Client: The target is a DUF3237 domain-containing protein: MPTLTSLCTIVVTLDFTPIGKVGTGLRIDVPFSGVATSSHWDGERPVEGVDYVTIDGNGIQQLDIRGRIGTGKEVVSYRAVGRGNEAGPMELLVFETANEELAHLNSTIAVAVGSVDGNQLTLDVSAVER

The starting minibinder is: GKQKEYAEFVIEELKKRLGDRLTDDIEKYLIEVIMSNPDITYEDAKHLIRYAAFMIRHGAADLVTPENLQLAIN

Backbone model:
């Protein structure tokens, strides 16, 4: 049975670039920026990225995210796929980093549950463990 | 006609989803877009609901303009 272990909390402000109706659905790009906190590092680390959202033919928000946590030698790149609704997003995340202290993230799969308050999104990210 | 019916439908659905976050100005913009499109379909009406709800729910109500709403039905 897999277990979930808290990895980080991401708090970001959302911005929006409407793209419009295309073949796959209603497209919106959602740049975001903010901070991540975690037991794995001291203090806050910056977060930046974009969610390339498609609202599909059934009204489901299909989430496609590229983001970064930290900068310089501490930078972690991540990708996420997810689904969004009125309660907020749920996401599956994978990571890439050259940082030695965070190298365990390169083999980590995480899940996240988010909540939206105005233009602020809070994501609680948990690592999936054996 | 269909335009009036779809305007009522869109606004009623958005009020259900968003309550007071659906402002009078956004209602005017939705009506403007719908009444400017005599060929509007039920699918177009659903697209308007989804686009507006997404932006308003995520704090981007200021982007719910006639120009951006038109993108959802072009």
């Amino acid at each position: 049975m897999p277990t979930l272990t808290s990895l980080c909390t991401i708090v970001v402000t959302l911005d929006f670039t409407p793209i419009g109706k295309v073949g796959t659905g209603l497209r919106i790009d959602v740049p975001f920026s903010g901070v991540a906190t975690s037991s794995h590092w001291d203090g806050e680390r910056p977060v930046e990225g974009v969610d390339y959202v498609t609202i599909d033919g059934n009204g489901i928000q299909q989430l496609d995210i590229r983001g970064r946590i930290g900068t310089g030698k501490e930078v972690v790149s991540y990708r996420a796929v997810g689904r969004g609704n009125e309660a907020g997003p749920m996401e599956l995340l994978v990571f890439e980093t050259a940082n030695e202290e965070l190298a365990h993230l390169n083999s980590t799969i995480a899940v996240a549950v988010g909540s939206v308050d105005g233009n602020q999104l809070t994501l609680d990210v948990s690592a999936v463990e054996r | 006609g269909k335009q009036k019916e779809y305007a009522e439908f869109v606004i009623e659905e958005l009020k259900k989803r968003l309550g007071d976050r659906l402002t009078d100005d956004i209602e005017k913009y939705l009506i403007e877009v719908i009444m400017s499109n005599p060929d509007i379909t039920y699918e177009d009406a659903k697209h308007l609901i989804r686009y507006a709800a997404f932006m308003i729910r995520h704090g981007a109500a200021d982007l719910v303009t006639p120009e951006n709403l038109q993108l959802a039905i072009n």

Consultant: None of these binders has been made or tested; all structures and binding effects are predictions.

Client: Assess whether changing the binder's leucine 63 to glycine and leucine 71 to valine damages binding.

Consultant: It does; predicted binding suffers, so the start remains the parent. Glycine has no side chain to replace Leu63 against target Phe16. Val71 still meets target Pro18 but loses the backbone hydrogen bond to target Lys21. Either mutation could be responsible.

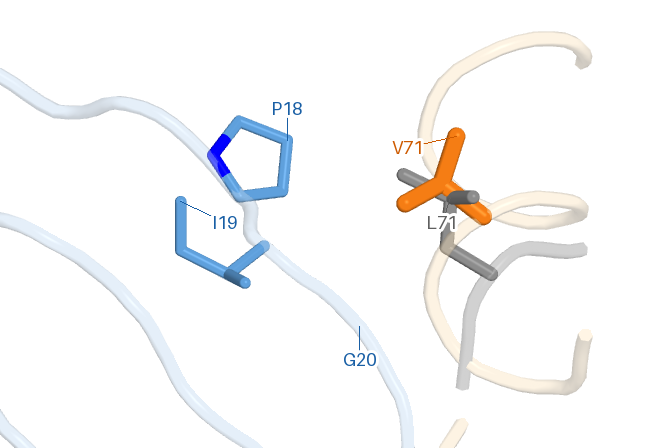
Leucine 71 to valine near target Pro18, Ile19 and Gly20, with the old side chain gray, the new orange and the target blue. The close-ups each come from a single predicted structure, whose polar contacts are dashed; the text goes by what most predictions agree on, which may be fewer bonds.

Client: Do leucine 71 to glutamate and asparagine 74 to aspartate improve complementarity?

Consultant: No, modelled binding worsens. Glu71 keeps the backbone bond to target Lys21 but leaves target Pro18, while position 74 only grazes that lysine, as before. The new acids form no salt bridge, which may leave their charges poorly compensated.

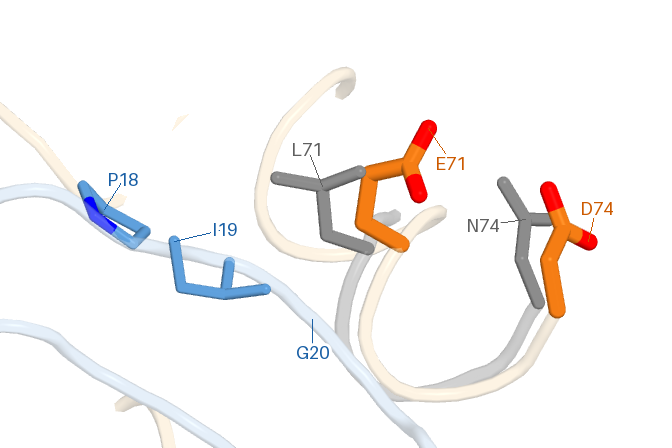
Leucine 71 to glutamate and asparagine 74 to aspartate, with target Pro18, Ile19 and Gly20.

Client: After arginine 57 to threonine and leucine 71 to tyrosine, does binding go down?

Consultant: No, it is predicted to stay level, and the parent is kept. Thr57 touches target Glu86 without arginine's salt bridge. Tyr71 leaves target Pro18 but holds the backbone bond to target Lys21. Neither lost contact seems essential.

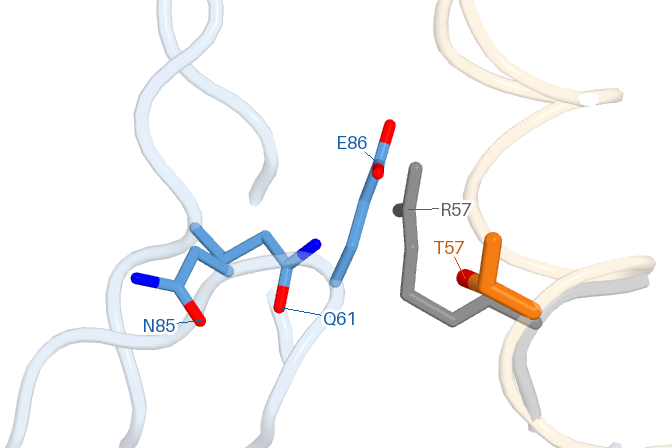
Arginine 57 to threonine near target Gln61, Asn85 and Glu86.

Client: Assess whether histidine 58 to serine with leucine 71 to valine damages binding.

Consultant: It does; computed binding suffers badly. The His58 ring lies against target Leu14, Phe16 and Val116, whereas serine reaches only Phe16. Uncovering that hydrophobic patch is plausibly costly, but Val71 also loses its hold on target Pro18 and Lys21, so the blame cannot be assigned.

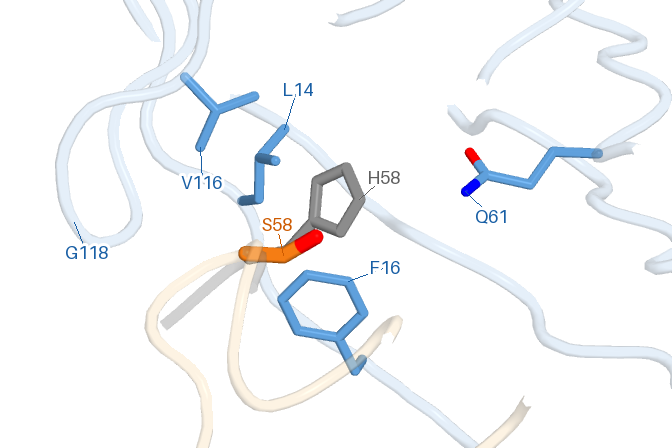
Histidine 58 to serine near target Leu14, Phe16 and Val116.

Client: Do tyrosine 51 to serine and asparagine 74 to lysine improve the fit?

Consultant: No, predicted binding worsens sharply. Tyr51 rests against target Pro18, Leu26 and Ile28 and hydrogen-bonds to the target backbone at Ile19, Gly20 and Arg27. Serine merely brushes Leu26, probably leaving a gap. Lys74 gives up only a faint contact with target Lys21.

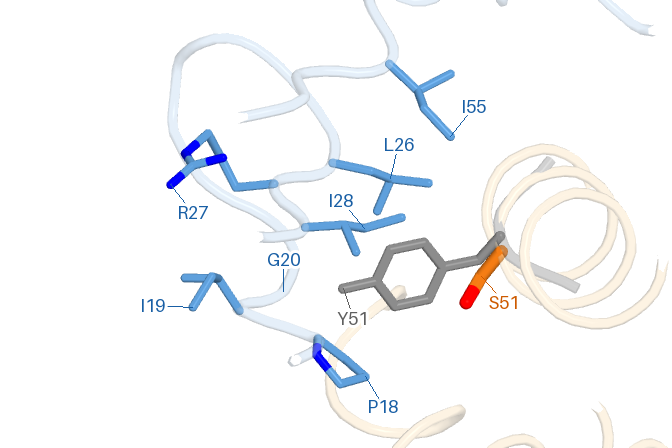
Tyrosine 51 to serine near target Pro18, Leu26 and Ile28.

Client: With histidine 47 to tyrosine and isoleucine 73 to tyrosine, does binding drop?

Consultant: Yes, it is expected to drop. Tyr47 keeps histidine's contacts with target Lys21 and Leu26 and adds Gly57. However, Tyr73 loses a light touch on that lysine, and binder Phe54 slips off target Val30 and Val53. The contacts don't single out a cause.

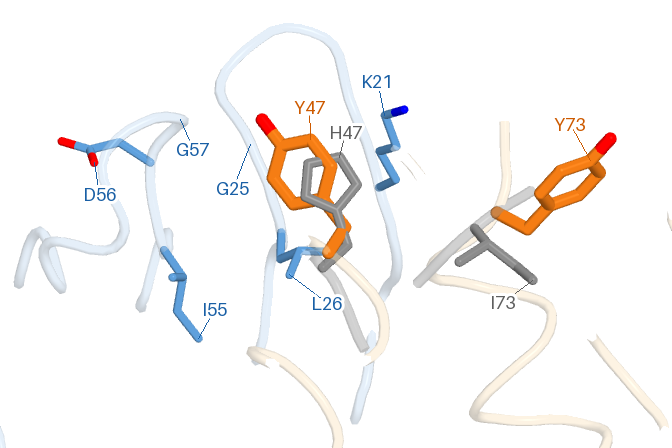
Histidine 47 and isoleucine 73 each to tyrosine, with target Lys21, Leu26 and Gly57.

Client: Assess whether tyrosine 51 to alanine and arginine 57 to lysine harm binding.

Consultant: They do; modelled binding suffers greatly. Lys57 preserves the positive charge and the salt bridge to target Glu86. Ala51 loses the ring's packing and hydrogen bonds, scarcely reaching target Leu26, and binder His47 also comes off that leucine. The missing ring is the likelier cause.

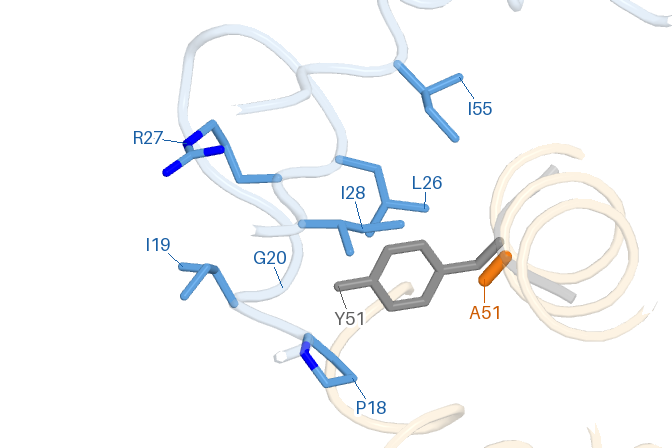
Tyrosine 51 to alanine near target Pro18, Leu26 and Ile28.

Client: Does tyrosine 51 to serine improve complementarity when paired with leucine 71 to phenylalanine?

Consultant: No, predicted binding is far worse. The binder cannot be placed reliably in this round, so there are no new contacts to read. An aromatic ring at 71 apparently cannot make up for removing the one at 51.

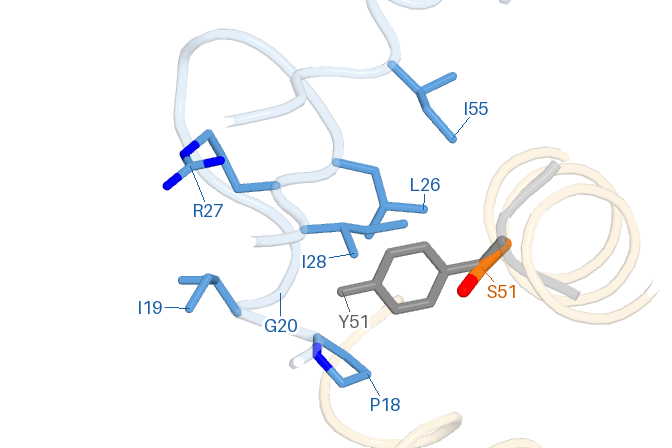
Tyrosine 51 to serine, with target Pro18, Gly20, Leu26 and Ile28.

Client: After methionine 55 to arginine and glycine 59 to serine, does binding go down?

Consultant: Yes, steeply in the prediction, and again the binding geometry is uncertain. In the parent, Met55 skims target Pro18 and Ile28, and Gly59 makes a backbone hydrogen bond to target Gly118. Arginine may put charge beside a nonpolar surface, or serine may strain a loop that needs glycine's flexibility.

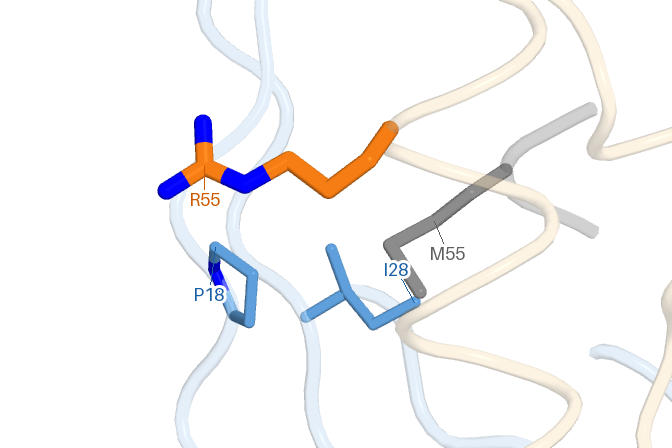
Methionine 55 to arginine, overlaid on the parent's pose, near target Pro18 and Ile28.

Client: Assess whether tyrosine 51 to tryptophan and asparagine 68 to methionine damage binding.

Consultant: They don't; computed binding is stable, and the start is still the parent. Trp51 lacks tyrosine's hydrogen bonds but covers target Pro18, Gly20, Leu26, Arg27 and Ile28. Met68 meets target Pro18, as asparagine does. This suggests that aromatic bulk matters more at 51 than the hydroxyl.

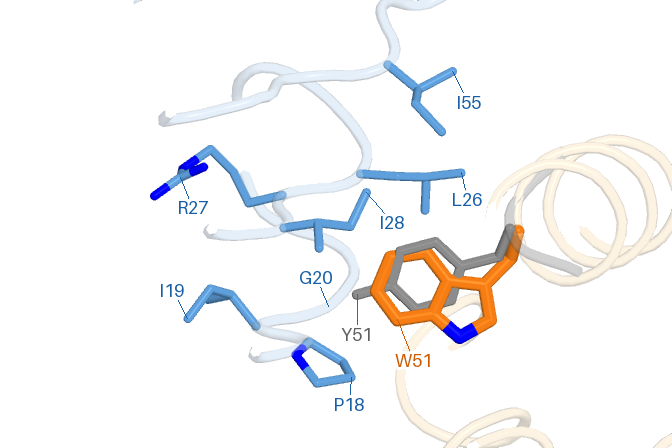
Tyrosine 51 to tryptophan near target Pro18, Leu26, Arg27 and Ile28.

Client: Do histidine 47 to glutamine and arginine 57 to asparagine improve the interface?

Consultant: Yes, predicted binding improves, and this becomes the parent. The direct contacts don't explain it: Gln47 loosens on target Lys21 and Leu26, and Asn57 gives up the salt bridge to target Glu86. The binder may settle differently, since its Met55 now meets target Phe16 and its His58 gains a backbone hydrogen bond to target Asn119, while its Tyr51 loses the bonds to the target backbone.

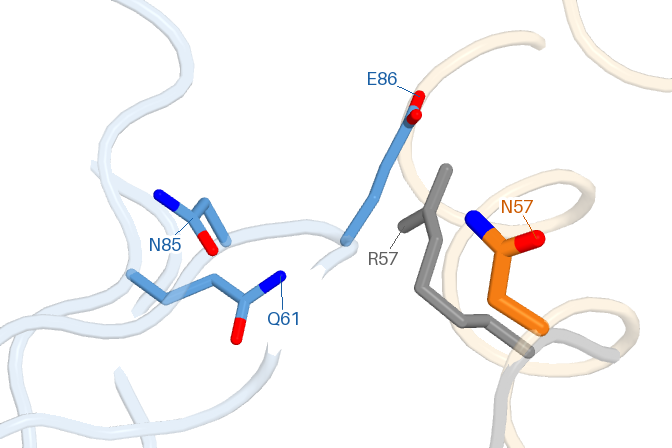
Arginine 57 to asparagine near target Gln61, Asn85 and Glu86.

Client: On that parent, does binding fall after tyrosine 29 to asparagine and aspartate 39 to glycine?

Consultant: No, it stays level in the model, and neither mutation is kept. Position 29 is in the binder's second helix and 39 in a loop, both without lasting target contact before or after. Binder Ala72 picks up target Leu26, with no evident benefit.

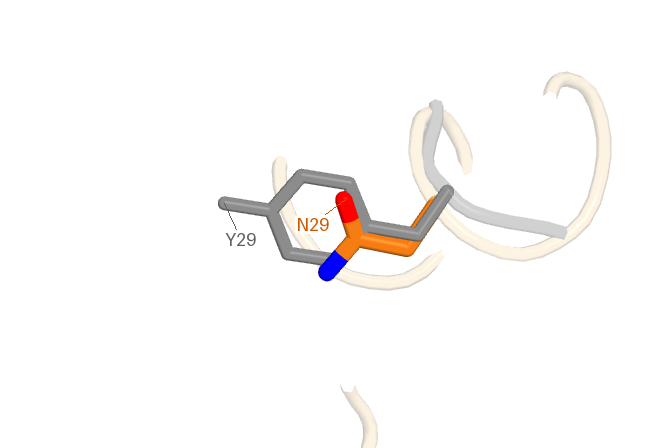
Tyrosine 29 to asparagine, with no target residue near enough to show.

Client: Assess whether arginine 50 to leucine and isoleucine 73 to tryptophan damage binding.

Consultant: They do; predicted binding suffers severely. Leu50 still lies against target Ile55 and Gly59 but loses the parent's hydrogen bond to the backbone of target Gly57. Trp73, like isoleucine, hardly reaches target Lys21. Although binder Gln47 and Tyr51 recover some contacts, binder Asp44 loses its salt bridge to that lysine, and binder Met55 leaves target Phe16 and Ile28. Position 50 may need a hydrogen-bonding side chain, though tryptophan's bulk could contribute.

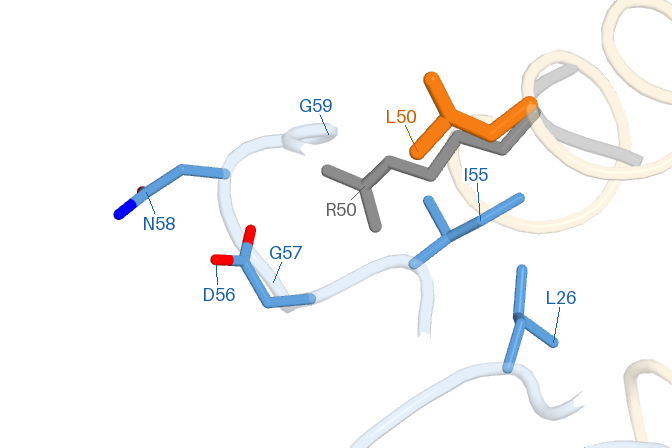
Arginine 50 to leucine near target Ile55, Gly57 and Gly59.

Client: Do aspartate 44 to valine and isoleucine 73 to glutamine improve complementarity?

Consultant: No, modelled binding is much worse. Uncharged Val44 cannot form the salt bridge to target Lys21, and Gln73 loses a glancing contact there. Binder Gln47 gains that lysine and binder Asn68 gains target Pro18, without rescuing the design. The bridge may matter in this parent, but every round replacing Ile73 also fares poorly.

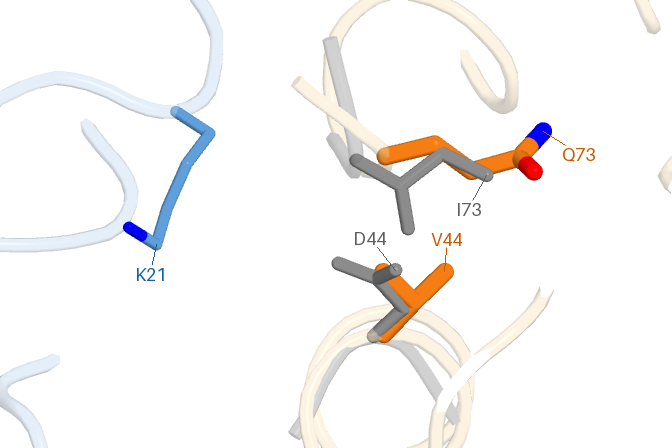
Aspartate 44 to valine and isoleucine 73 to glutamine, with target Lys21.

Client: After arginine 50 to histidine and histidine 58 to tyrosine, does binding go down?

Consultant: No, it is expected to stay level, so the parent stands. His50 keeps target Ile55 and Gly59, with its hydrogen bond moving from the backbone of Gly57 to that of Gly59. Tyr58 retains target Phe16, Val116 and the backbone bond to Asn119, and adds Leu14. Each replacement seems able to do its predecessor's job.

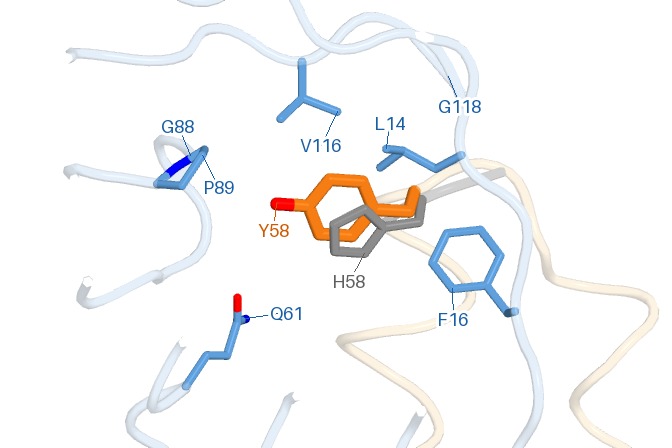
Histidine 58 to tyrosine near target Leu14, Phe16 and Val116.

Client: Assess whether glutamine 47 to phenylalanine and arginine 50 to tyrosine damage binding.

Consultant: They don't; predicted binding improves, giving a new parent. Where glutamine only skims, Phe47 sits against target Lys21, Gly25 and Leu26, and extends to Asp56 and Gly57. Tyr50 keeps target Ile55 and Gly59, adds packing against Gly57 and Asn58, and hydrogen-bonds to the backbone of both glycines. Binder Lys46 also bonds to target Gly57, although binder Asp44 loses its salt bridge and binder Phe54 leaves target Val53. Glycines leave the backbone accessible, which probably suits flat rings, but neither mutation can be credited alone.

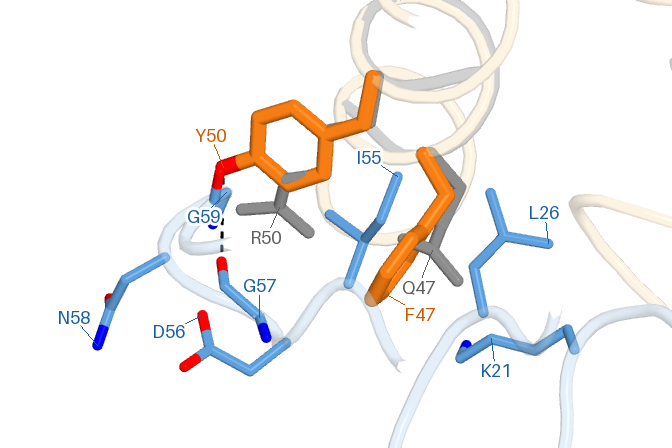
Glutamine 47 to phenylalanine and arginine 50 to tyrosine, with target Lys21, Leu26 and Ile55 through Gly59.

Client: Do glutamine 70 to glutamate and asparagine 74 to glutamine improve the fit?

Consultant: No, computed binding is essentially unchanged, and neither is carried forward. Position 70 has no persistent target contact with either side chain, and 74 still only brushes target Lys21.

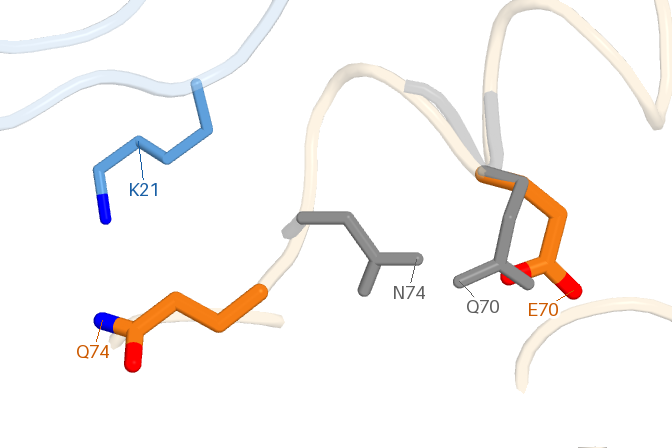
Glutamine 70 to glutamate and asparagine 74 to glutamine, with target Lys21.

Client: Which design is best overall?

Consultant: The one carrying Phe47, Tyr50 and Asn57, which is predicted to bind far better than the start, with a confidently modelled interface: GKQKEYAEFVIEELKKRLGDRLTDDIEKYLIEVIMSNPDITYEDAKFLIYYAAFMINHGAADLVTPENLQLAIN

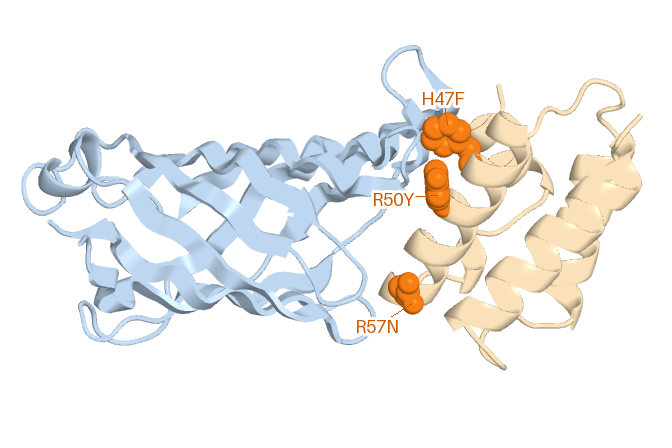
The final complex, with the target pale blue, the binder pale orange and side chains differing from the start as orange spheres.

Client: What does this target want from a binder?

Consultant: The predictions favor an aromatic face on the binder's third helix. Position 51 wants a large ring, tyrosine or tryptophan, over target Pro18 and Leu26. Position 58 takes histidine or tyrosine against target Phe16 and Val116. Phe47 and Tyr50 together cover the target loop around Gly57, where position 50 appears to need hydrogen bonding as well as packing.

Binder Phe54, Met55, Ala60 and Leu63 gather nonpolar side chains around target Phe16, though 54 and 60 are never varied. In the fourth helix, Leu71 supplies a backbone bond to target Lys21, and Ala72 meets target Leu26. Binder position 57 can be neutral, since its salt bridge looks dispensable.

The predictions argue against small side chains at 51 or 58. They also disfavor designs with leucine at 50, glycine at 63, valine at 44, arginine at 55 with serine at 59, acids at both 71 and 74, or a replaced Ile73. Because the mutations come in pairs, each single-position preference remains an inference.